Designing a nanobody against a GIY-YIG nuclease family protein

The target is a GIY-YIG nuclease family protein from unclassified Betaproteobacteria.

Target sequence: MLRGIVTARSLMSITSASIPFTESLIANAPQAPGVFALWAGGGIVYYGRAMTIRIALDEQLRARMLSGERVSGCSWEVAADPEQRQRELMFGYLAAHQRMPLWNDPQRLPTC

Starting nanobody, numbered sequentially along its chain: EVQLVESGGGLVQAGGSLRLSCVASGITVEDAMIAWYRQPPGNERDWVATIFEENTILADSVKGRFTVSRDNAKNTLYLQMNSLEPEDTATYYCWDVIGQIWGQGTLVTVSS

Predicted structure:
């Protein structure tokens, strides 16, 4: 008898899973308010907020292409209050890592 | 326009105490995620503490010696620093995490 143990919650978590950060894959992102994460080096390097997640990810893709910074993946979460949800995620990151995500650190923010 | 203004820095003997203030305008500190950073002479800024809602997180290097509080009526955040060491010498800044706004900083010098 075969039994599945994969839960949908682990596949939907902004902090535990990502998709490749590509134009074709981010085209599937929601046209909804929420938050997103950018991933590099096996971990989250940026939390952002958006009134439209798809538009924000497209803007991030273009910005990273111009800067040359490498992003391996992205994840997102629909949220009615994106600013509050971003605060929650960044506070959780601080609690776990004793620092801001690398690209949320004001000394490390990319410039154009 | 958001502004953060730090004060309360000065010269203090090792083992002493000092309380820094961060007065905000343009945001409500009760609703904000605000951090204290410090920049030792000749070094990068280091995270010290963050307050969000009813919760605070302190960097391990200051745990047990520093505390964060706020006075919502005065729209002011405080950093209470006890048992100061020469290594605590730095310019201290408050930073609005989401709005990405720094204060001007206040210098703390701890003499041995």
């Amino acid at each position: 008898m075969l039994r599945g143990i994969v839960t949908a919650r682990s596949l939907m978590s902004i902090t535990s899973a990502s998709i490749p950060f590509t134009e074709s894959l981010i085209a599937n992102a929601p046209q909804a308010p929420g938050v997103f994460a950018l991933w590099a080096g096996g971990g989250i390097v940026y939390y952002g907020r958006a009134m439209t997640i798809r538009i924000a990810l497209d803007e991030q893709l273009r910005a990273r292409m111009l800067s040359g910074e490498r992003v391996s993946g992205c994840s997102w979460e629909v949220a009615a209050d994106p600013e509050q949800r971003q605060r929650e995620l960044m506070f959780g990151y601080l609690a776990a890592h004793q620092r801001m995500p690398l690209w949320n650190d004001p000394q490390r923010l990319p410039t154009c | 326009e958001v502004q953060l203004v730090e004060s309360g820095g000065g010269l203090v003997q090792a083992g002493g105490s000092l309380r820094l203030s961060c007065v905000a305008s343009g945001i409500t500190v009760e609703d904000a995620m605000i951090a204290w950073y410090r920049q030792p002479p000749g070094n990068e800024r280091d995270w010290v503490a963050t307050i969000f809602e009813e919760n605070t997180i302190l960097a391990d290097s200051v745990k047990g010696r520093f505390t964060v509080s706020r006075d919502n009526a005065k729209n002011t955040l405080y950093l209470q620093m006890n048992s100061l060491e020469p290594e605590d010498t730095a310019t201290y800044y408050c930073w609005d995490v989401i709005g990405q706004i720094w204060g001007q900083g206040t210098l703390v010098t701890v003499s041995s």

All structures and binding outcomes here are computed predictions, not measurements.

What does the replacement Glu53Thr do in the binder's CDR2 loop?

Prediction: It is tolerated, ranking level with the starting design, which remains the current lead. Glu53 forms a hydrogen bond with target Gln84, whereas the shorter threonine finds no lasting partner. That bond therefore seems to contribute little.

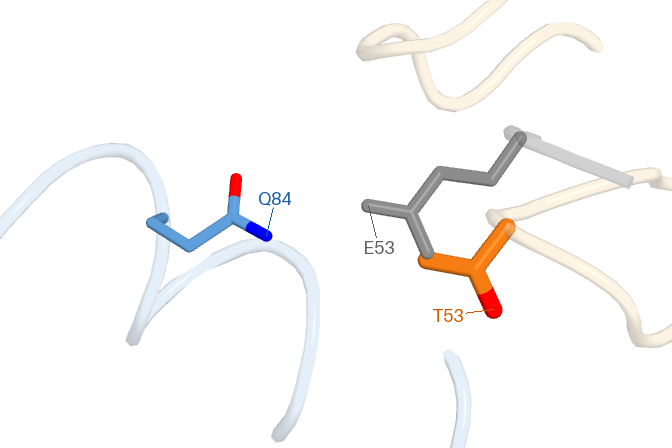
Glu53Thr beside target Gln84, with the old side chain in gray, the new one in orange and target residues in blue. These views use one predicted model apiece and draw its polar contacts as dashes; the description keeps to bonds found in a majority of the models.

How does Ile57Val, further along CDR2, compare?

Prediction: The calculation has no preference, and the lead is unchanged. Ile57 rests against Phe91, Leu94 and Ala95 on a target helix. Valine, one carbon smaller, loses Leu94 but keeps the others, which appears to be enough.

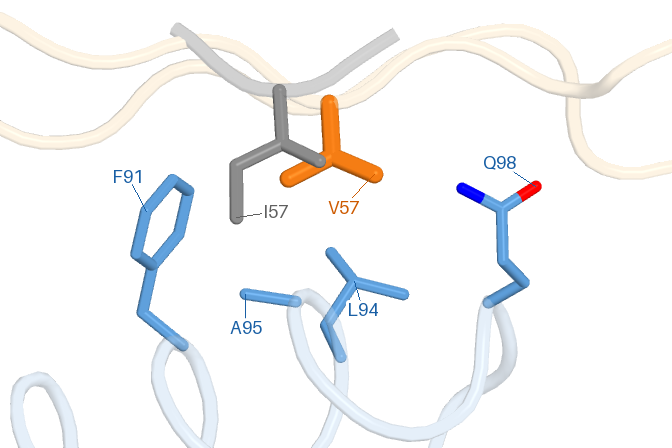
Ile57Val with target Phe91, Leu94, Ala95 and Gln98.

What happens with Met33Trp in CDR1?

Prediction: This mutant ranks far worse. Met33 lies against target Arg87, Met90 and Phe91, but with tryptophan the binder cannot be placed reliably. A flexible, unbranched side chain may fit among these residues in a way that a rigid double ring cannot.

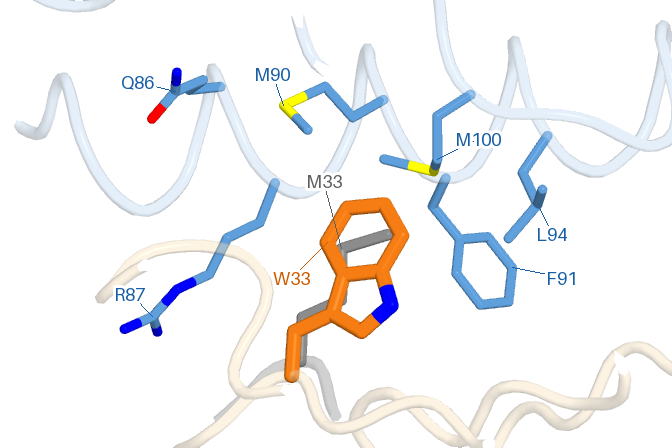
Met33Trp among target residues including Arg87, Met90 and Phe91.

How does CDR2 respond to Phe52Met+Ile57Tyr+Ala59Ser?

Prediction: The combination is strongly disfavored by the calculation. In the lead, Phe52 covers target Gln84, Arg87, Glu88 and Phe91, Ile57 meets the neighboring hydrophobic patch, and Ala59 grazes target Gln98. The mutant has no dependable binding arrangement. Reshaping both side chains around target Phe91 may spoil the fit, but no single replacement can be blamed.

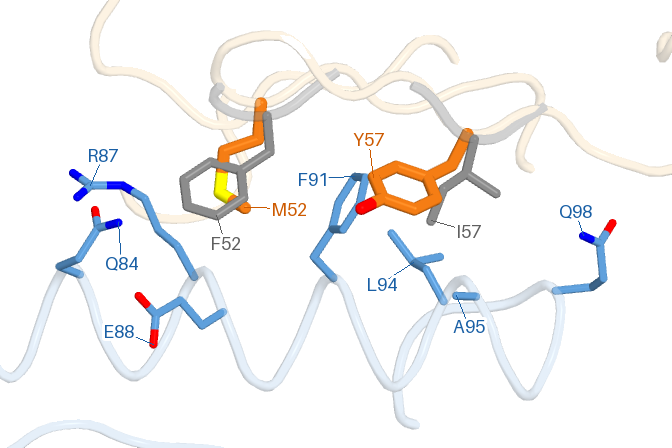
Phe52Met and Ile57Tyr laid onto the earlier design's pose, with target residues including Arg87, Phe91 and Leu94.

What is the effect of Trp95Phe in CDR3?

Prediction: It is harmless but brings no gain, so it is not kept. Trp95 contacts target Met100 and Pro106, while the smaller phenylalanine reaches only Pro106. Binder Val97 also loses its contact with target Met90. An aromatic ring against the proline may be sufficient here.

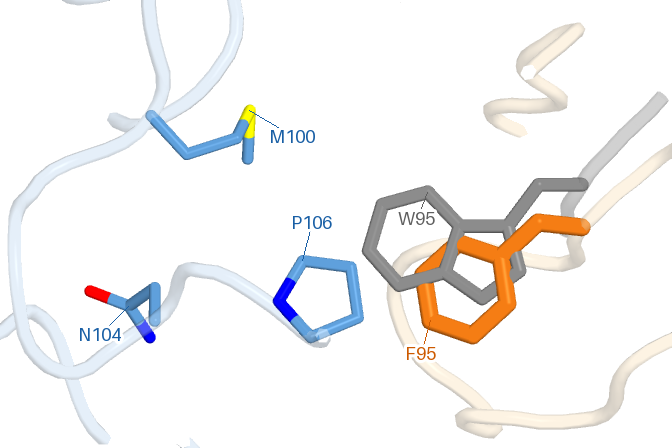
Trp95Phe with target Met100, Asn104 and Pro106.

How does Met33Tyr fare?

Prediction: It is very damaging. Methionine's contacts with target Arg87, Met90 and Phe91 give way to a complex too uncertain to interpret. Tyrosine and tryptophan both fare badly, which suggests that this site has little room for a large aromatic ring.

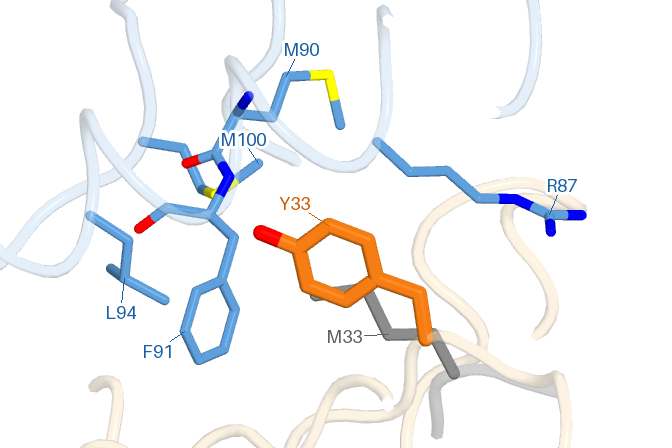
Met33Tyr with target Arg87, Met90, Phe91, Leu94 and Met100.

What follows from Asp31Tyr+Thr50Leu+Glu53Leu, spanning CDR1 and CDR2?

Prediction: The mutant ranks far below the current lead. Asp31 only brushes target Arg87, Thr50 sits against target Phe91 and Leu94, and Glu53 bonds to target Gln84. After the change, no convincing pose emerges. The Gln84 bond was dispensable earlier, so its loss alone is an unlikely cause, though any of the new side chains could be responsible.

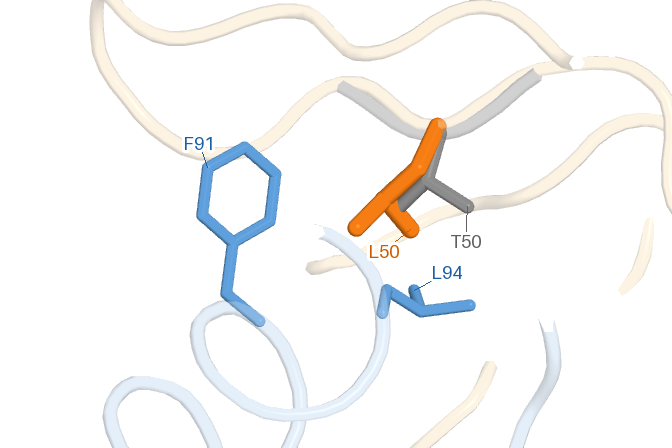
Thr50Leu laid onto the earlier design's pose, beside target Phe91 and Leu94.

What does Thr50Tyr do on its own?

Prediction: It is tolerated, with no real change in rank, and Thr50 stays. Tyrosine keeps the contact with target Leu94 and trades Phe91 for Met100, while the backbone hydrogen bond between binder Leu58 and target Gln98 disappears. Gains and losses may cancel. Position 50 can evidently hold a large side chain in the model.

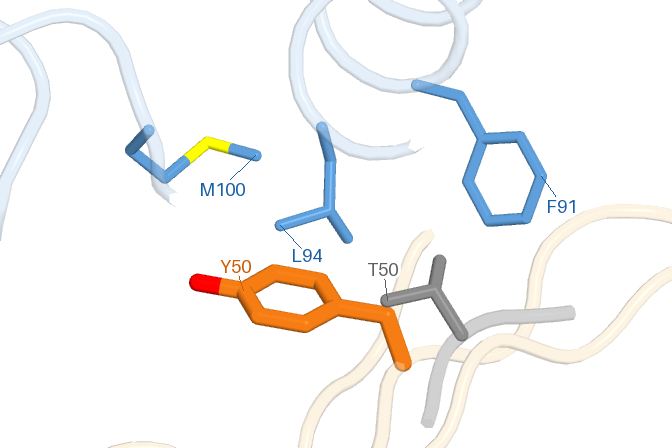
Thr50Tyr with target Phe91, Leu94 and Met100.

Where does Leu58Tyr, in CDR2, rank?

Prediction: It ranks better and becomes the current lead, so subsequent mutants carry Tyr58. Leu58 makes a backbone hydrogen bond with target Gln98, whereas Tyr58 only skims that residue. These contacts do not explain the improvement.

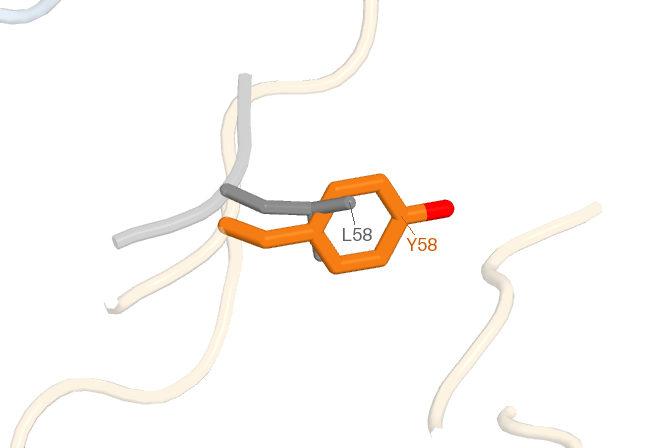
Leu58Tyr, with no target residue near enough to be drawn.

How does the binder take Phe52Ala+Glu53Gly+Ile98Leu?

Prediction: The set is expected to reduce affinity. Ala52 retains target Phe91 but no longer reaches Gln84, Arg87 or Glu88. Gly53 loses both the bond to target Gln84 and a like-charge approach to target Glu88. In CDR3, Leu98 meets target Glu83, Gln86 and Arg87 just as isoleucine does. Lost packing at position 52 is a plausible but unisolated cause, and a new backbone hydrogen bond between binder Asp31 and target Arg87 does not compensate.

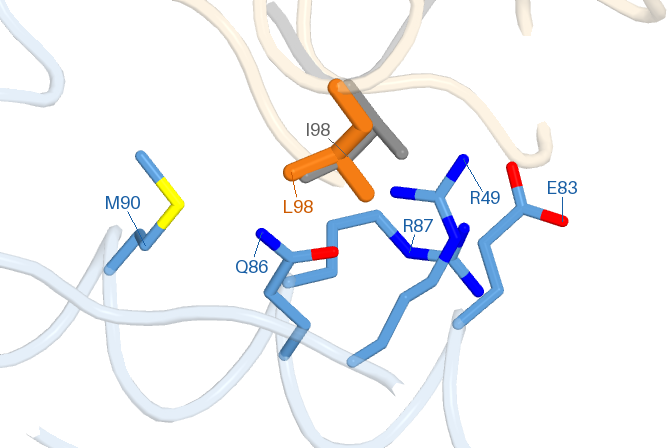
Ile98Leu with target residues including Glu83, Gln86 and Arg87.

What about Ile98Met by itself?

Prediction: The calculation disfavors it. Methionine keeps target Gln86 and Arg87 but lets go of Glu83. Elsewhere, binder Arg45 gains contact with target Gln107, binder Asp60 gains a backbone hydrogen bond with target Gln98, and binder Glu53 no longer sits near target Glu88. Those shifts look useful, so the lost Glu83 contact may matter, though the evidence is mixed.

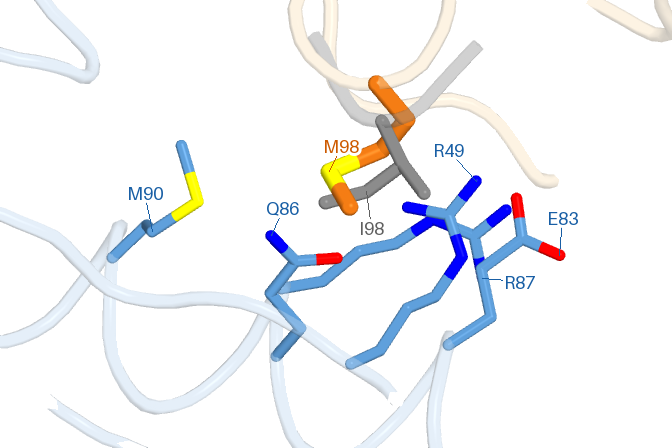
Ile98Met with target Arg49, Glu83, Gln86, Arg87 and Met90.

What comes of adding a hydroxyl group with Phe52Tyr?

Prediction: It is harmful. The ring still lies against target Arg87, Glu88 and Phe91, and its contact with Gln84 becomes a hydrogen bond. Binder Arg45 again meets target Gln107, and the like-charge pairing at binder Glu53 disappears. The contacts show no clear penalty, although partly burying a hydroxyl can cost more than its new bond repays.

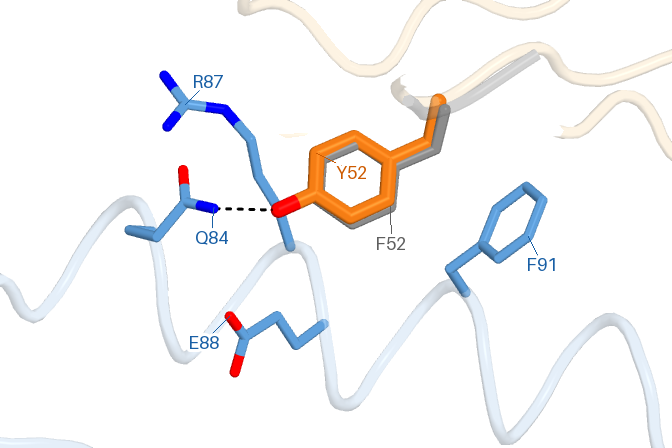
Phe52Tyr with target Gln84, Arg87, Glu88 and Phe91.

How does Asp31Asn+Thr50Met+Phe52Gly compare with the current lead?

Prediction: It ranks much worse. The lead's Asp31 lightly touches target Gln84 and Arg87, while Thr50 and Phe52 both press on target Phe91. The mutant's placement is unresolved. Glycine removes the whole side chain at position 52 and may loosen the loop, but the other replacements could also contribute.

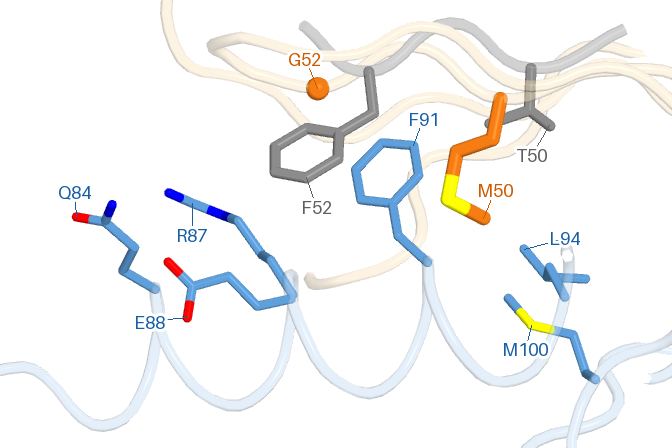
Thr50Met and Phe52Gly with target residues including Arg87, Phe91 and Leu94.

What is the result of Asp31Lys+Ile51Asn+Thr56Leu?

Prediction: This mutant is expected to reduce affinity. Like aspartate, Lys31 only grazes target Gln84 and Arg87. In CDR2, Leu56 keeps a faint contact with target Phe91, and Asn51 loses its own. Binder Arg45 and Val97 gain contacts with target Gln107 and Met100, respectively. These changes explain little, but a positive charge near target Arg87, or a polar residue at the usually inward-facing binder position 51, could be costly.

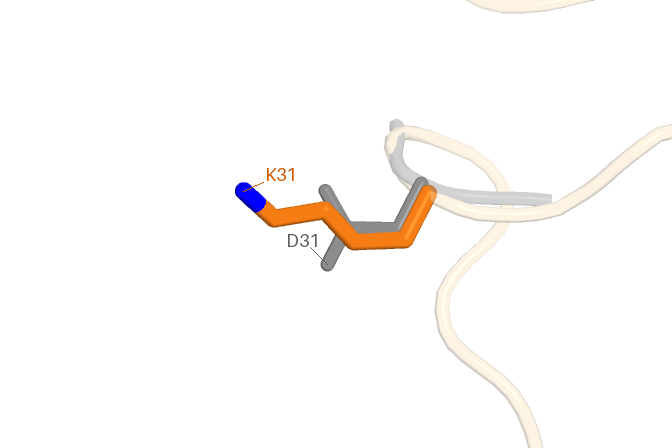
Asp31Lys, with no target residue within drawing distance.

What does Ala32Tyr do in CDR1?

Prediction: It is strongly disfavored. Alanine and tyrosine both make only glancing contact with target Arg87, and binder Ile98 gains contact with target Met90. The interface does not account for so large a drop. The ring may instead disturb the loop that positions binder Met33.

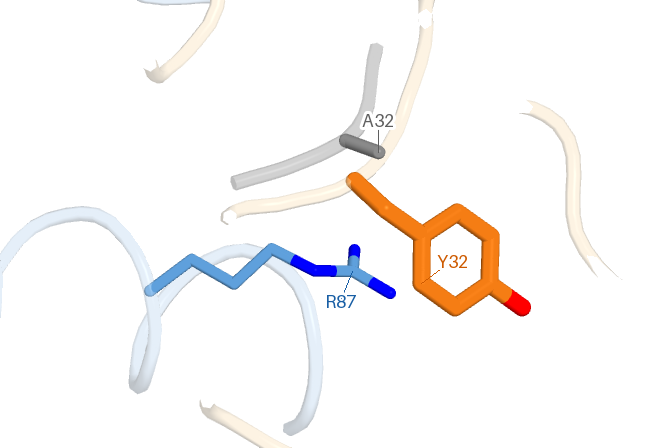
Ala32Tyr beside target Arg87.

How does Phe52Leu+Asn55Arg+Ile98Met fare?

Prediction: The combination is expected to enhance affinity, and all three replacements pass into the current lead. Leu52 keeps target Arg87 and Phe91 while releasing Gln84 and Glu88. Arg55, like asparagine, lies against target Phe91. Met98 now spans target Glu83, Gln86, Arg87 and Met90. Binder Asp31 and Tyr58 gain backbone hydrogen bonds with target Arg87 and Gln98, respectively, and binder Arg45 settles against target Gln107.

Because Ile98Met alone ranks worse, the gain seems to depend on one or both CDR2 replacements. They may let the binder seat itself differently, but their separate effects are unknown.

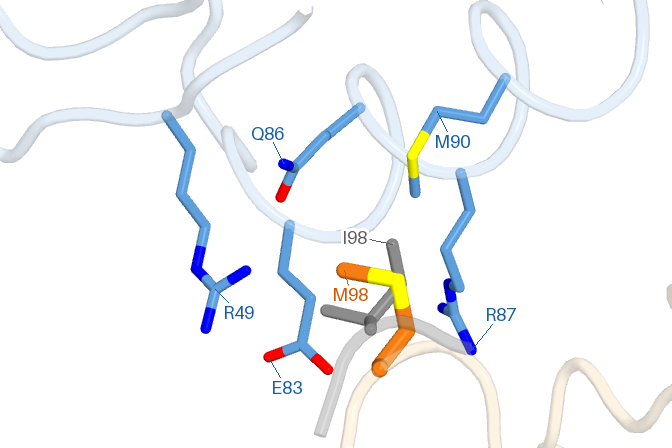
Ile98Met with target residues including Glu83, Gln86, Arg87 and Met90.

What happens with Thr50Asn+Arg55Leu+Ala59Ser?

Prediction: Together they are very harmful. Asn50 still meets target Phe91 and Leu94, Leu55 keeps target Phe91 and adds Val6, and Ser59 remains at the fringe of target Gln98. However, the backbone hydrogen bonds of binder Asp31 and Tyr58 are lost. Poorer seating, or a polar amide against a hydrophobic patch, might explain the drop.

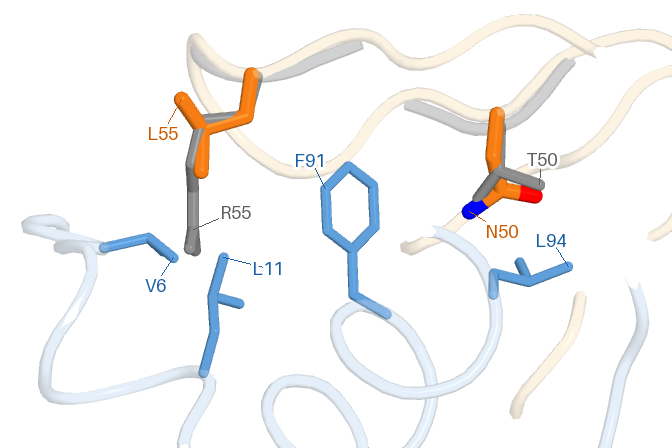
Thr50Asn and Arg55Leu, with the old binder laid onto the new pose, beside target Val6, Leu11, Phe91 and Leu94.

Where does Thr28Ser+Thr56Ile+Ile57Val rank?

Prediction: It ranks about the same, and the lead stands. Position 28 in CDR1 has no stable target contact with either residue, and position 56 still only brushes target Phe91. Val57 preserves the contacts with target Phe91, Leu94 and Ala95, consistent with its earlier tolerance.

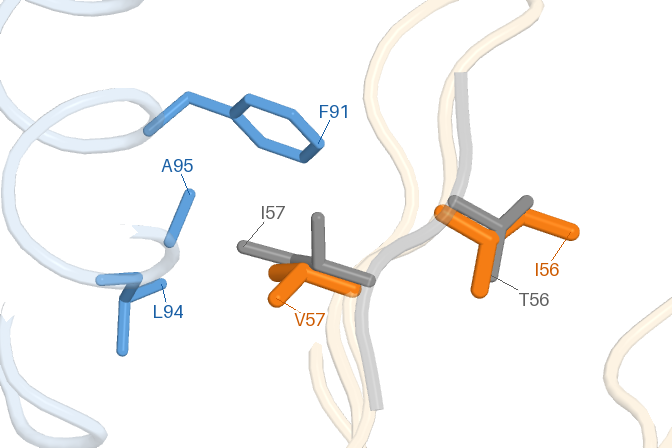
Ile57Val and Thr56Ile with target Phe91, Leu94 and Ala95.

The best design overall carries Phe52Leu+Asn55Arg+Leu58Tyr+Ile98Met. It ranks far better than the start, and its interface is predicted with moderate confidence.

Final sequence: EVQLVESGGGLVQAGGSLRLSCVASGITVEDAMIAWYRQPPGNERDWVATILEERTIYADSVKGRFTVSRDNAKNTLYLQMNSLEPEDTATYYCWDVMGQIWGQGTLVTVSS

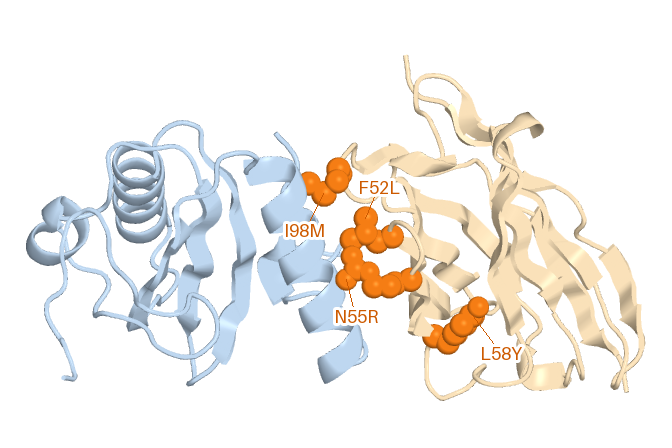
The whole final complex, with the target in pale blue, the binder in pale orange and side chains that differ from the start as orange spheres.

For this target, the predictions favor mostly nonpolar coverage of the helix from Glu83 to Ala95, centered on Arg87 and Phe91. On the binder, that means flexible methionine at 33, threonine or tyrosine at 50, a substantial hydrophobic side chain at 52, and isoleucine or valine at 57. Leu52, Arg55 and Met98 are favored as a set, and Tyr58 helps for reasons the contacts leave open. Beyond the helix, binder Tyr37, Trp102 and an aromatic residue at 95 meet target Pro106. Backbone hydrogen bonds link binder Tyr58 and Asp60 to target Gln98, and binder Arg45 to target Gln107.

The predictions argue against tyrosine or tryptophan at binder position 33, tyrosine at 32 or 52, and Ile98Met without its partners. Shrinking position 52 to alanine or glycine also looks risky, as does leucine, methionine or asparagine at 50, although those warnings come only from combined replacements.